# Nanobody variants against a Penicillium UBC core domain-containing protein

Target, a UBC core domain-containing protein from Penicillium: MAEGRIEKELNSVTRNPPSEYTATSEKDAFHWAVTMQAPIQTPYEGRALQLSVSFPEAYPFDAPKVAFTSRVYHLNVDAKGEIRLNTLQDKWAPNMNMHETLLSIHKLLIEPNPASPADSEIEKLWKSDREAYNRKAMDTVR

Starting nanobody (numbered sequentially, not by an antibody scheme): QVQLVESGGGLVQAEGSLRLSCLVSGDTFSLGLVGWYRQAPGKQREFVARILPDGKIKYADSVRGRFTISKDNSKKTLYLQMGSLQPEDTAVYYCRLASEYSYWGQGTQVTVSS

Here is the predicted structure of the unmutated complex.
């Protein structure tokens, strides 16, 4: 059940690749490695960001786990690379899919969400000194 | 319109028991995942127990052996029998239905006194 859905989703994005990312199976069908092209006009511009996806056995009823495996300094990303995005948490619904989820993450890099900060120190810097925040984001992703 | 209404929460002493109910309106009850989640003050909502459409059940490790999830498709009602309650079980308990969409109830407070 879950494996068949996951395979269909992977085939969909492999046959018609989006410009924002590429995805491949990793150690098995329940794990993807994702390379995301950082959006222009962000501190990450020009970088390829790495993410991991782990699907639960109850997929698509439960949300996938998605985390950056590259170092990313961002208002909505914690020190472990986990992403504070409500559609990965309370707002996940079975009619959603990984393509939409990865596009939402790409958009989150462009538009940080101050309602869902992942780290109090990053939040403080983002509010008090946006240039210093951007500089740290640029320096970290190297 | 899908609505979920929890009931059965309250104040109980440690080692006590409570039974939560969640009445679900709408036709998709038997087609989706149904489950219980909880949120203690200052924490993120966490998984407690769920039933898949095929009947497969899963519990969080912290409640295994103490809580029992069940459902009655004819009454469109999800249940959570909570036994051996501890102060750490204090939280707002939410019912969830995940079919095409995810639906949540408003929550019912469970408070376990020491």
């Amino acid at each position: 059940m879950a494996e068949g859905r996951i395979e269909k989703e992977l085939n969909s994005v492999t046959r018609n690749p989006p410009s924002e990312y590429t995805a491949t199976s990793e150690k098995d069908a329940f794990h993807w490695a994702v390379t995301m092209q950082a959006p222009i006009q962000t501190p990450y511009e020009g970088r390829a960001l790495q993410l991991s996806v782990s699907f639960p056995e109850a997929y698509p009823f439960d949300a996938p786990k998605v985390a950056f495996t590259s170092r990313v300094y961002h208002l909505n990303v914690d020190a472990k690379g986990e992403i504070r995005l409500n559609t990965l948490q309370d707002k996940w619904a079975p009619n959603m899919n990984m393509h939409e989820t990865l596009l939402s993450i790409h958009k989150l890099l462009i538009e940080p969400n101050p309602a869902s900060p992942a780290d109090s120190e990053i939040e403080k810097l983002w509010k008090s000194d946006r240039e210093a925040y951007n500089r740290k984001a640029m320096d970290t992703v190297r | 319109q899908v609505q979920l209404v929890e009931s059965g929460g309250g104040l109980v002493q440690a080692e006590g028991s409570l039974r939560l109910s969640c009445l679900v309106s709408g036709d998709t009850f038997s087609l989706g995942l149904v489950g219980w989640y909880r949120q203690a003050p200052g924490k993120q909502r966490e998984f407690v127990a769920r039933i898949l459409p095929d009947g497969k059940i899963k519990y969080a490790d912290s409640v295994r052996g103490r809580f029992t999830i069940s459902k009655d498709n004819s009454k469109k009602t999800l249940y959570l029998q909570m036994g051996s309650l501890q102060p750490e079980d204090t939280a707002v308990y939410y019912c969830r239905l995940a079919s095409e969409y995810s639906y949540w109830g408003q929550g019912t407070q469970v408070t376990v006194s020491s």

All structures and outcomes here are computed predictions rather than experimental measurements.

## 1. P53L

P53L is predicted to diminish binding relative to the starting nanobody, which remains the template, the best design so far. In CDR2, P53 rests against the aromatic ring of target F61. Leucine is also hydrophobic, yet this variant cannot be placed reliably on the target. Proline's compact ring may both fit F61 and hold the loop in shape.

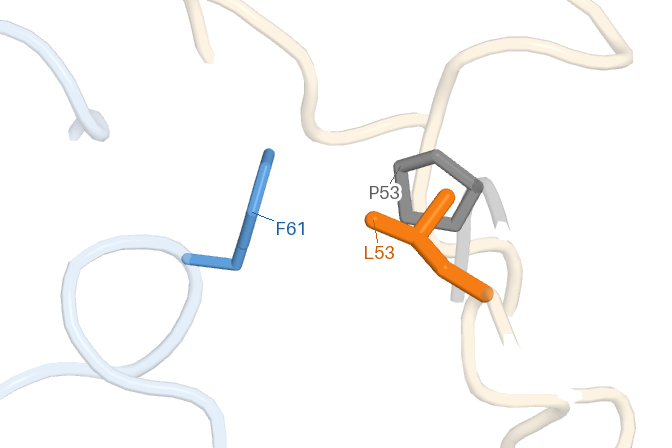
P53L beside target F61, with the old side chain in gray, the new one in orange and target residues in blue. The close-ups each come from a single predicted structure, whose polar contacts are dashed; the discussion ignores those that don't recur across predictions.

## 2. A98N

Predicted binding falls with A98N, so the mutation is dropped. The methyl group of A98, in CDR3, lies against target P94, a simple nonpolar contact. Asparagine brings a larger, polar side chain that may be hard to accommodate there, and no dependable binding pose emerges.

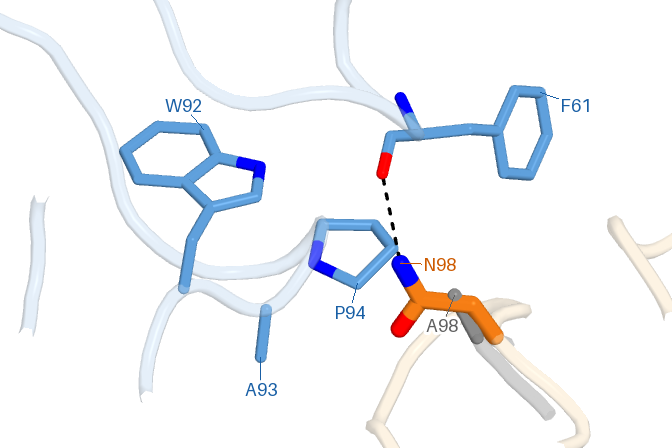
A98N with target F61, W92, A93 and P94.

## 3. A98M

A98M is also predicted to diminish binding, and alanine stays. Methionine could in principle preserve the nonpolar contact with target P94, but the modelled complex becomes uncertain. Since both a polar and a hydrophobic replacement fare poorly, limited room is a plausible explanation.

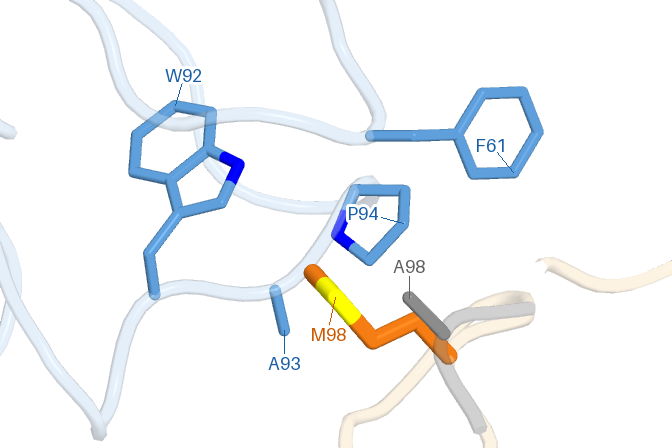
A98M with target F61, W92, A93 and P94.

## 4. R50I

With R50I, binding is expected to weaken, and the template is unchanged. R50 in CDR2 only grazes target E57, A58 and D62, yet the isoleucine variant has no well-defined pose. A positive charge near the acidic E57 and D62 may help even without close contact.

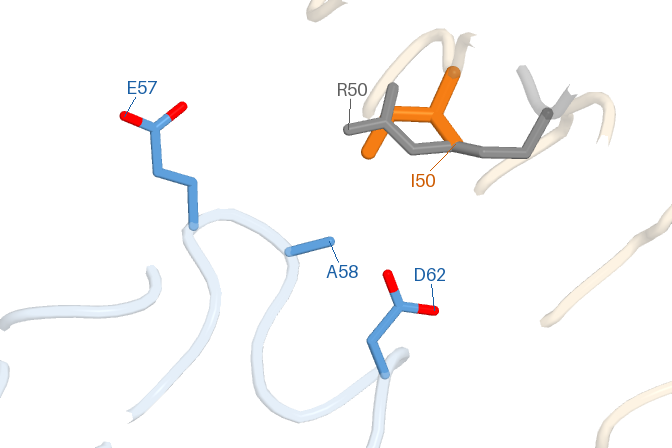
R50I with target E57, A58 and D62.

## 5. E100R

E100R is predicted to boost binding and becomes the new template. This CDR3 position keeps its main-chain hydrogen bond to the backbone of target N95, although glutamate's packing against N95 is lost. Elsewhere, nanobody Y37 gains a hydrogen bond to target D62, and nanobody W104 settles against target D90. The charge reversal may suit a site with several acidic residues, but the arginine forms no salt bridge of its own.

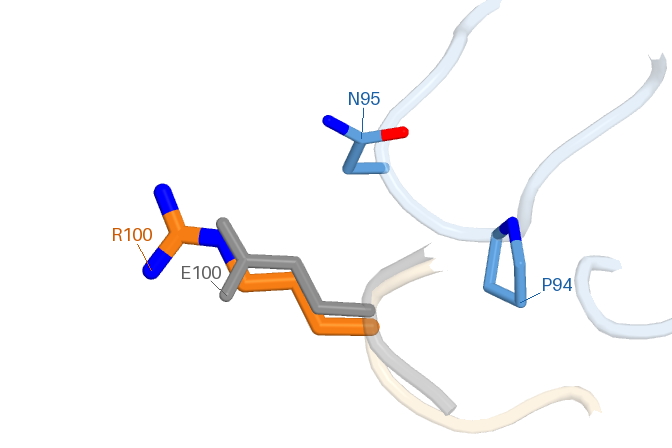
E100R with target P94 and N95.

## 6. S102N

S102N leaves predicted binding about the same and is not adopted here. Like serine, asparagine at this CDR3 position hydrogen-bonds to the backbone of target W92, but it gives up the contact with target A93. Nanobody D54 now meets target M1. Meanwhile, nanobody Y37 and W104 lose hydrogen bonds to target D62 and the D90 backbone, respectively, and nanobody A98 loses its packing against target P94. Contacts can evidently shift with little net effect.

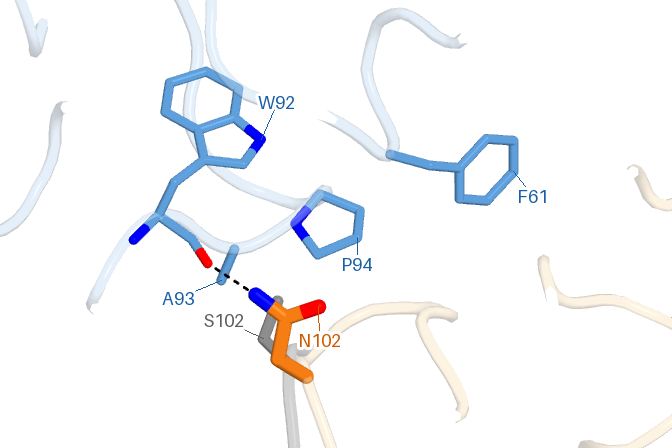
S102N with target F61, W92, A93 and P94.

## 7. Y101I

Y101I lowers predicted binding, so the template keeps its tyrosine. Y101 in CDR3 lies against target N95, whereas the isoleucine variant finds no convincing pose. In this sequence context, the branched side chain may be a poor substitute for a broad, flat ring.

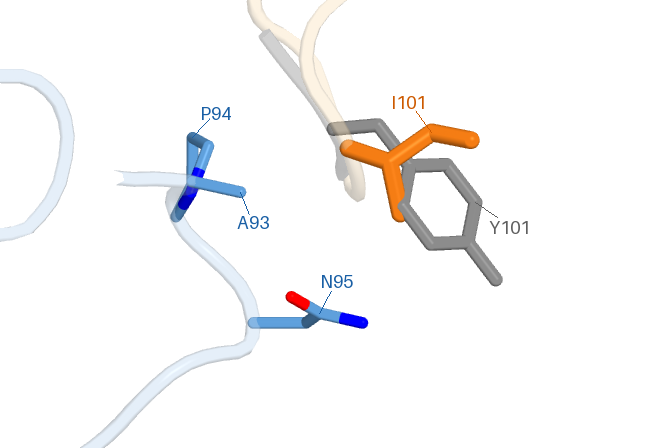
Y101I with target A93, P94 and N95.

## 8. A98S

A98S is predicted to diminish binding and is set aside. In the current template, A98 contacts both target F61 and P94. Serine adds only a hydroxyl group, yet the pose becomes unreliable. Together with the asparagine and methionine results, this suggests that the position needs a side chain that is both small and nonpolar.

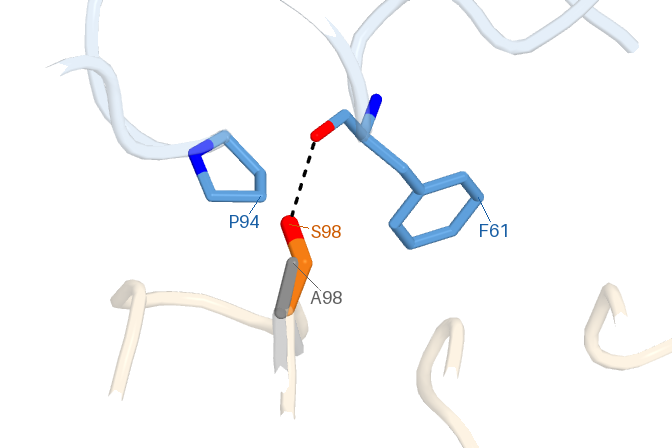
A98S with target F61 and P94.

## 9. L33S/Y101I/S102N

L33S/Y101I/S102N is predicted to boost binding greatly, and all three mutations enter the template. In CDR1, S33 touches target F61 as leucine did. I101 only skims target A93 and N95, where tyrosine lay firmly against N95. N102 retains serine's hydrogen bond to the target W92 backbone and its contact with A93.

The surrounding interface also changes. Nanobody Y37 trades its hydrogen bond to target D62 for packing against target D90. Framework R45 forms a salt bridge with D90, though it also comes near the positively charged target K91. Nanobody R96 loses its salt bridge with D62 and its hydrogen bond to the F61 backbone.

On the same template, Y101I alone was unfavorable and S102N alone was neutral. L33S is not tested alone, so the gain could come from that mutation or from the way the three act together.

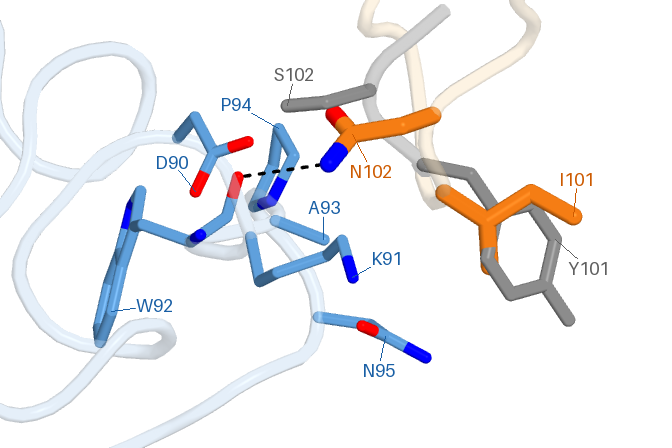
S102N and Y101I with target D90, K91, W92, A93, P94 and N95.

## 10. K58Y

A large drop in predicted binding follows K58Y, which is discarded. K58 in CDR2 makes only glancing contact with target D62, but with tyrosine the nanobody's placement is unresolved. So light a contact does not explain the size of the loss. Removing a positive charge beside an acidic patch may contribute, as may the added bulk.

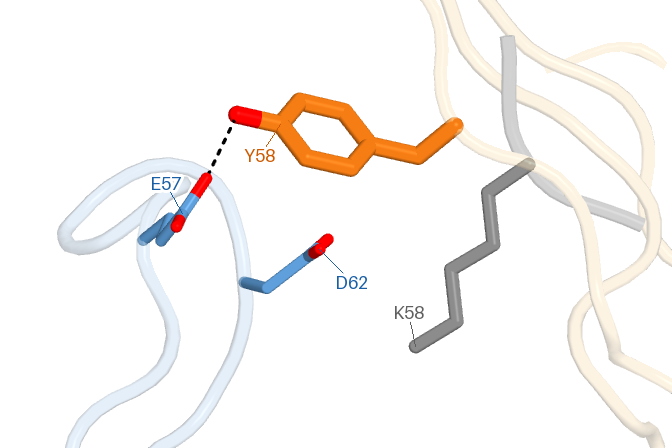
K58Y with target E57 and D62.

## 11. R100P

R100P is predicted to diminish binding sharply, and arginine is retained. Both glutamate and arginine at this position make a backbone hydrogen bond with target N95, while proline yields no trustworthy pose. Proline lacks an amide hydrogen and restricts the main chain, so it could disrupt this pairing or distort CDR3.

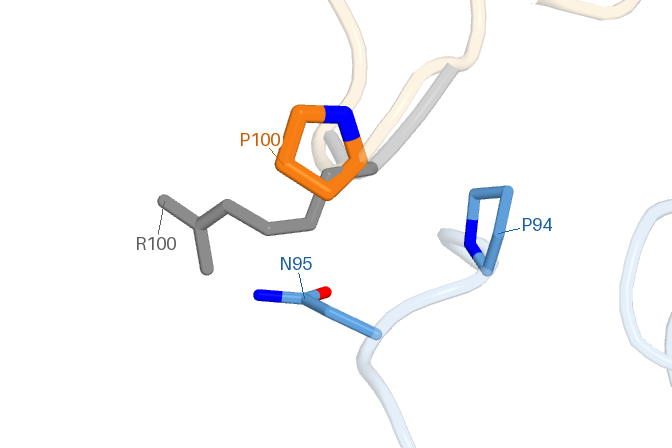
R100P with target P94 and N95.

## 12. S33W

Binding is expected to be much weaker with S33W, so serine stays. Both leucine and serine at this position sit against target F61. Tryptophan might seem a natural partner for that aromatic ring, but the variant cannot be positioned with confidence. Its large indole probably exceeds the available space.

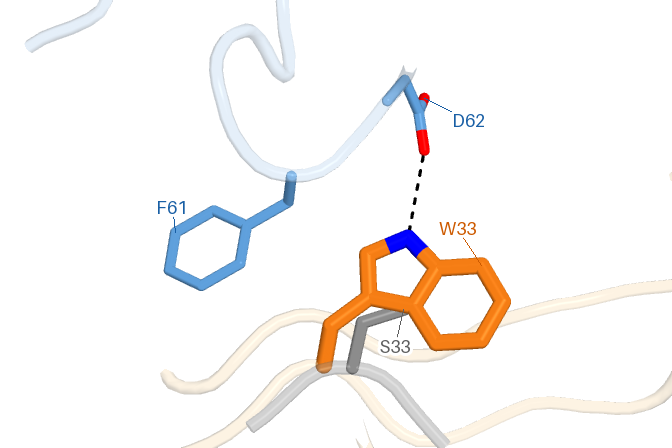
S33W with target F61 and D62.

## 13. R96T

R96T markedly diminishes predicted binding and is not kept. R96 in CDR3 no longer has its salt bridge with target D62 and only brushes target F61 and W92. Even so, threonine leaves the complex poorly defined. The direct contacts do not account for this, though arginine may supply useful charge or support the loop.

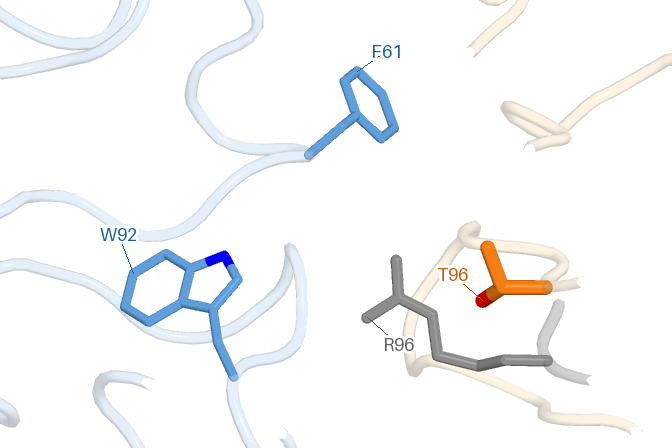
R96T with target F61 and W92.

## 14. L52V

L52V is predicted to boost binding and joins the template. In CDR2, leucine contacts target A58 and F61, whereas the shorter valine keeps only the F61 contact. Nearby, nanobody K56 now lies against target E57. Trimming the side chain may let the loop settle more favorably while keeping a hydrophobic surface toward F61.

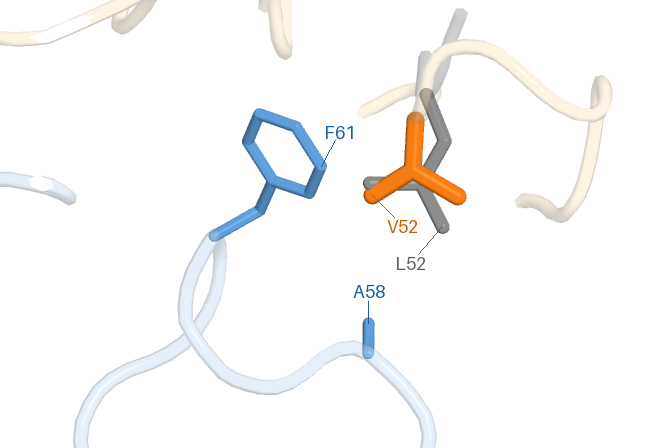
L52V with target A58 and F61.

## 15. S99V

Predicted binding rises with S99V, which is carried forward. Serine and valine at this CDR3 position are both at the very edge of contact with target F61 and P94, so the contacts do not explain the gain. One possibility is that valine's branching steadies the loop between nanobody A98 and R100.

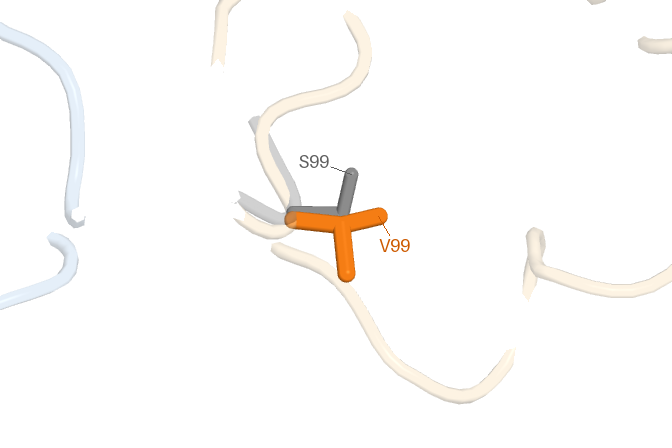
S99V, with no target residue close enough to be drawn.

## 16. L31N/G32F/R50H

L31N/G32F/R50H is predicted to diminish binding severely, and the template stands. L31 and G32 in CDR1 have only marginal contact with target F61, while R50 now forms a salt bridge with target D62. The variant has no credible pose. Histidine, shorter and mostly uncharged, is unlikely to preserve that bridge, which would fit the earlier R50I result. However, phenylalanine in place of glycine could strain CDR1, and asparagine removes a hydrophobic side chain, so no one mutation can be blamed.

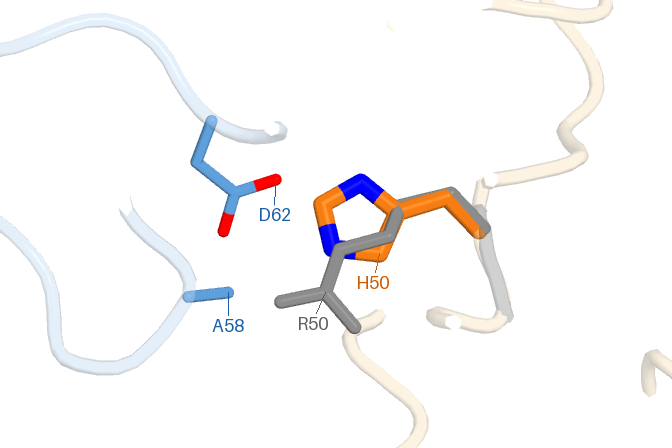
R50H with target A58 and D62, shown with the variant overlaid on the template's pose.

## 17. S33T/P53H/R96N

With S33T/P53H/R96N, predicted binding falls steeply, and none of the three is adopted. Nanobody S33 and P53 both rest against target F61, and R96 lightly touches target F61 and W92. After the changes, no reliable arrangement of the complex is found. Other single mutations at each of these positions were also unfavorable. Reshaping the surface that receives F61 may be the cause, but the individual effects cannot be separated.

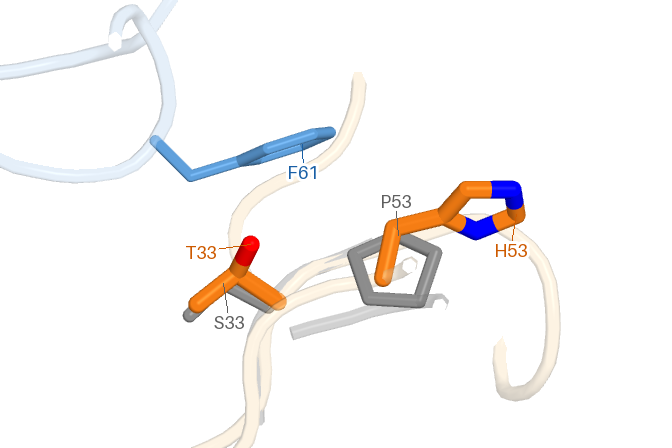
S33T and P53H with target F61, shown with the variant overlaid on the template's pose.

## 18. V99M

V99M is predicted to diminish binding substantially, so valine remains. Methionine keeps the same faint contact with target F61 and P94, leaving the loss unexplained by contacts. Valine outperforms both serine and methionine here, which suggests that its compact, branched shape matters more than hydrophobicity alone.

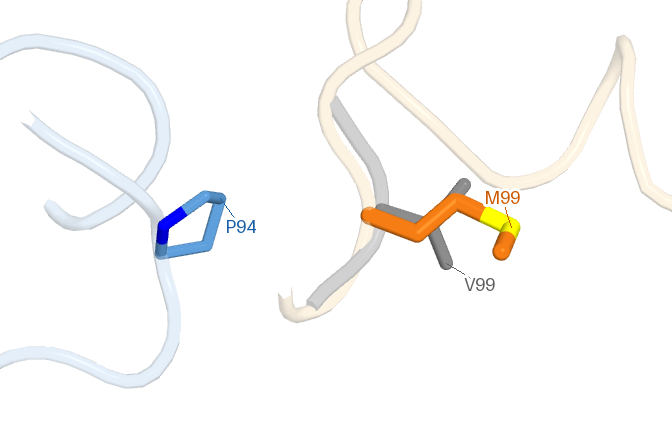
V99M with target P94.

## The final design

The best design overall carries L33S/L52V/S99V/E100R/Y101I/S102N. It is predicted to bind far better than the starting nanobody, and its interface is modelled with confidence.

Final sequence: QVQLVESGGGLVQAEGSLRLSCLVSGDTFSLGSVGWYRQAPGKQREFVARIVPDGKIKYADSVRGRFTISKDNSKKTLYLQMGSLQPEDTAVYYCRLAVRINYWGQGTQVTVSS

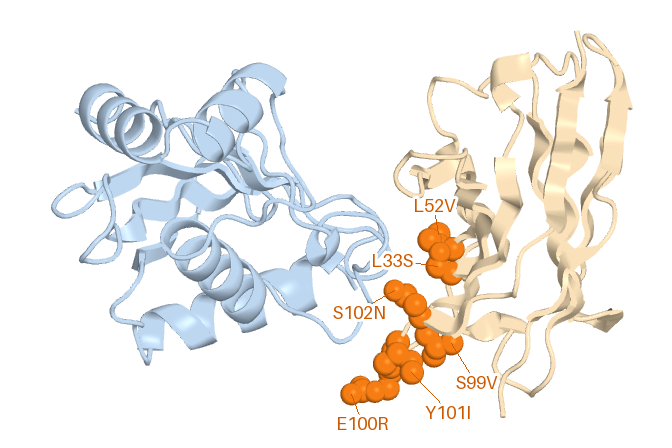
The whole final complex, with the target in pale blue, the nanobody in pale orange and the side chains that differ from the start as orange spheres.

## What this target wants from a binder

The predictions favor compact side chains around the target's loop residues F61 and P94. Nanobody S33, V52 and P53 gather around F61, and A98 meets P94. Alanine is preferred at 98 over both larger and more polar residues, and valine does best at the neighboring position 99.

The target's acidic residues are matched by positive side chains on the nanobody: R45 forms a salt bridge with D90, R50 with D62 and K56 with E57. Nanobody Y37 also lies against D90. Along the target's W92 to N95 stretch, the predictions favor hydrogen bonds to the backbone. These come from a small polar side chain at nanobody position 102 and from the main chain at position 100, where arginine is preferred to glutamate.

The changes to avoid in the nanobody are tryptophan at 33, methionine at 99, proline at 100, and replacement of P53 or A98. The predictions also favor keeping R50, K58 and R96, even where their direct contacts look slight. Position 101 depends on context, as isoleucine is predicted to diminish binding alone but belongs to a strongly favorable combination with S33 and N102.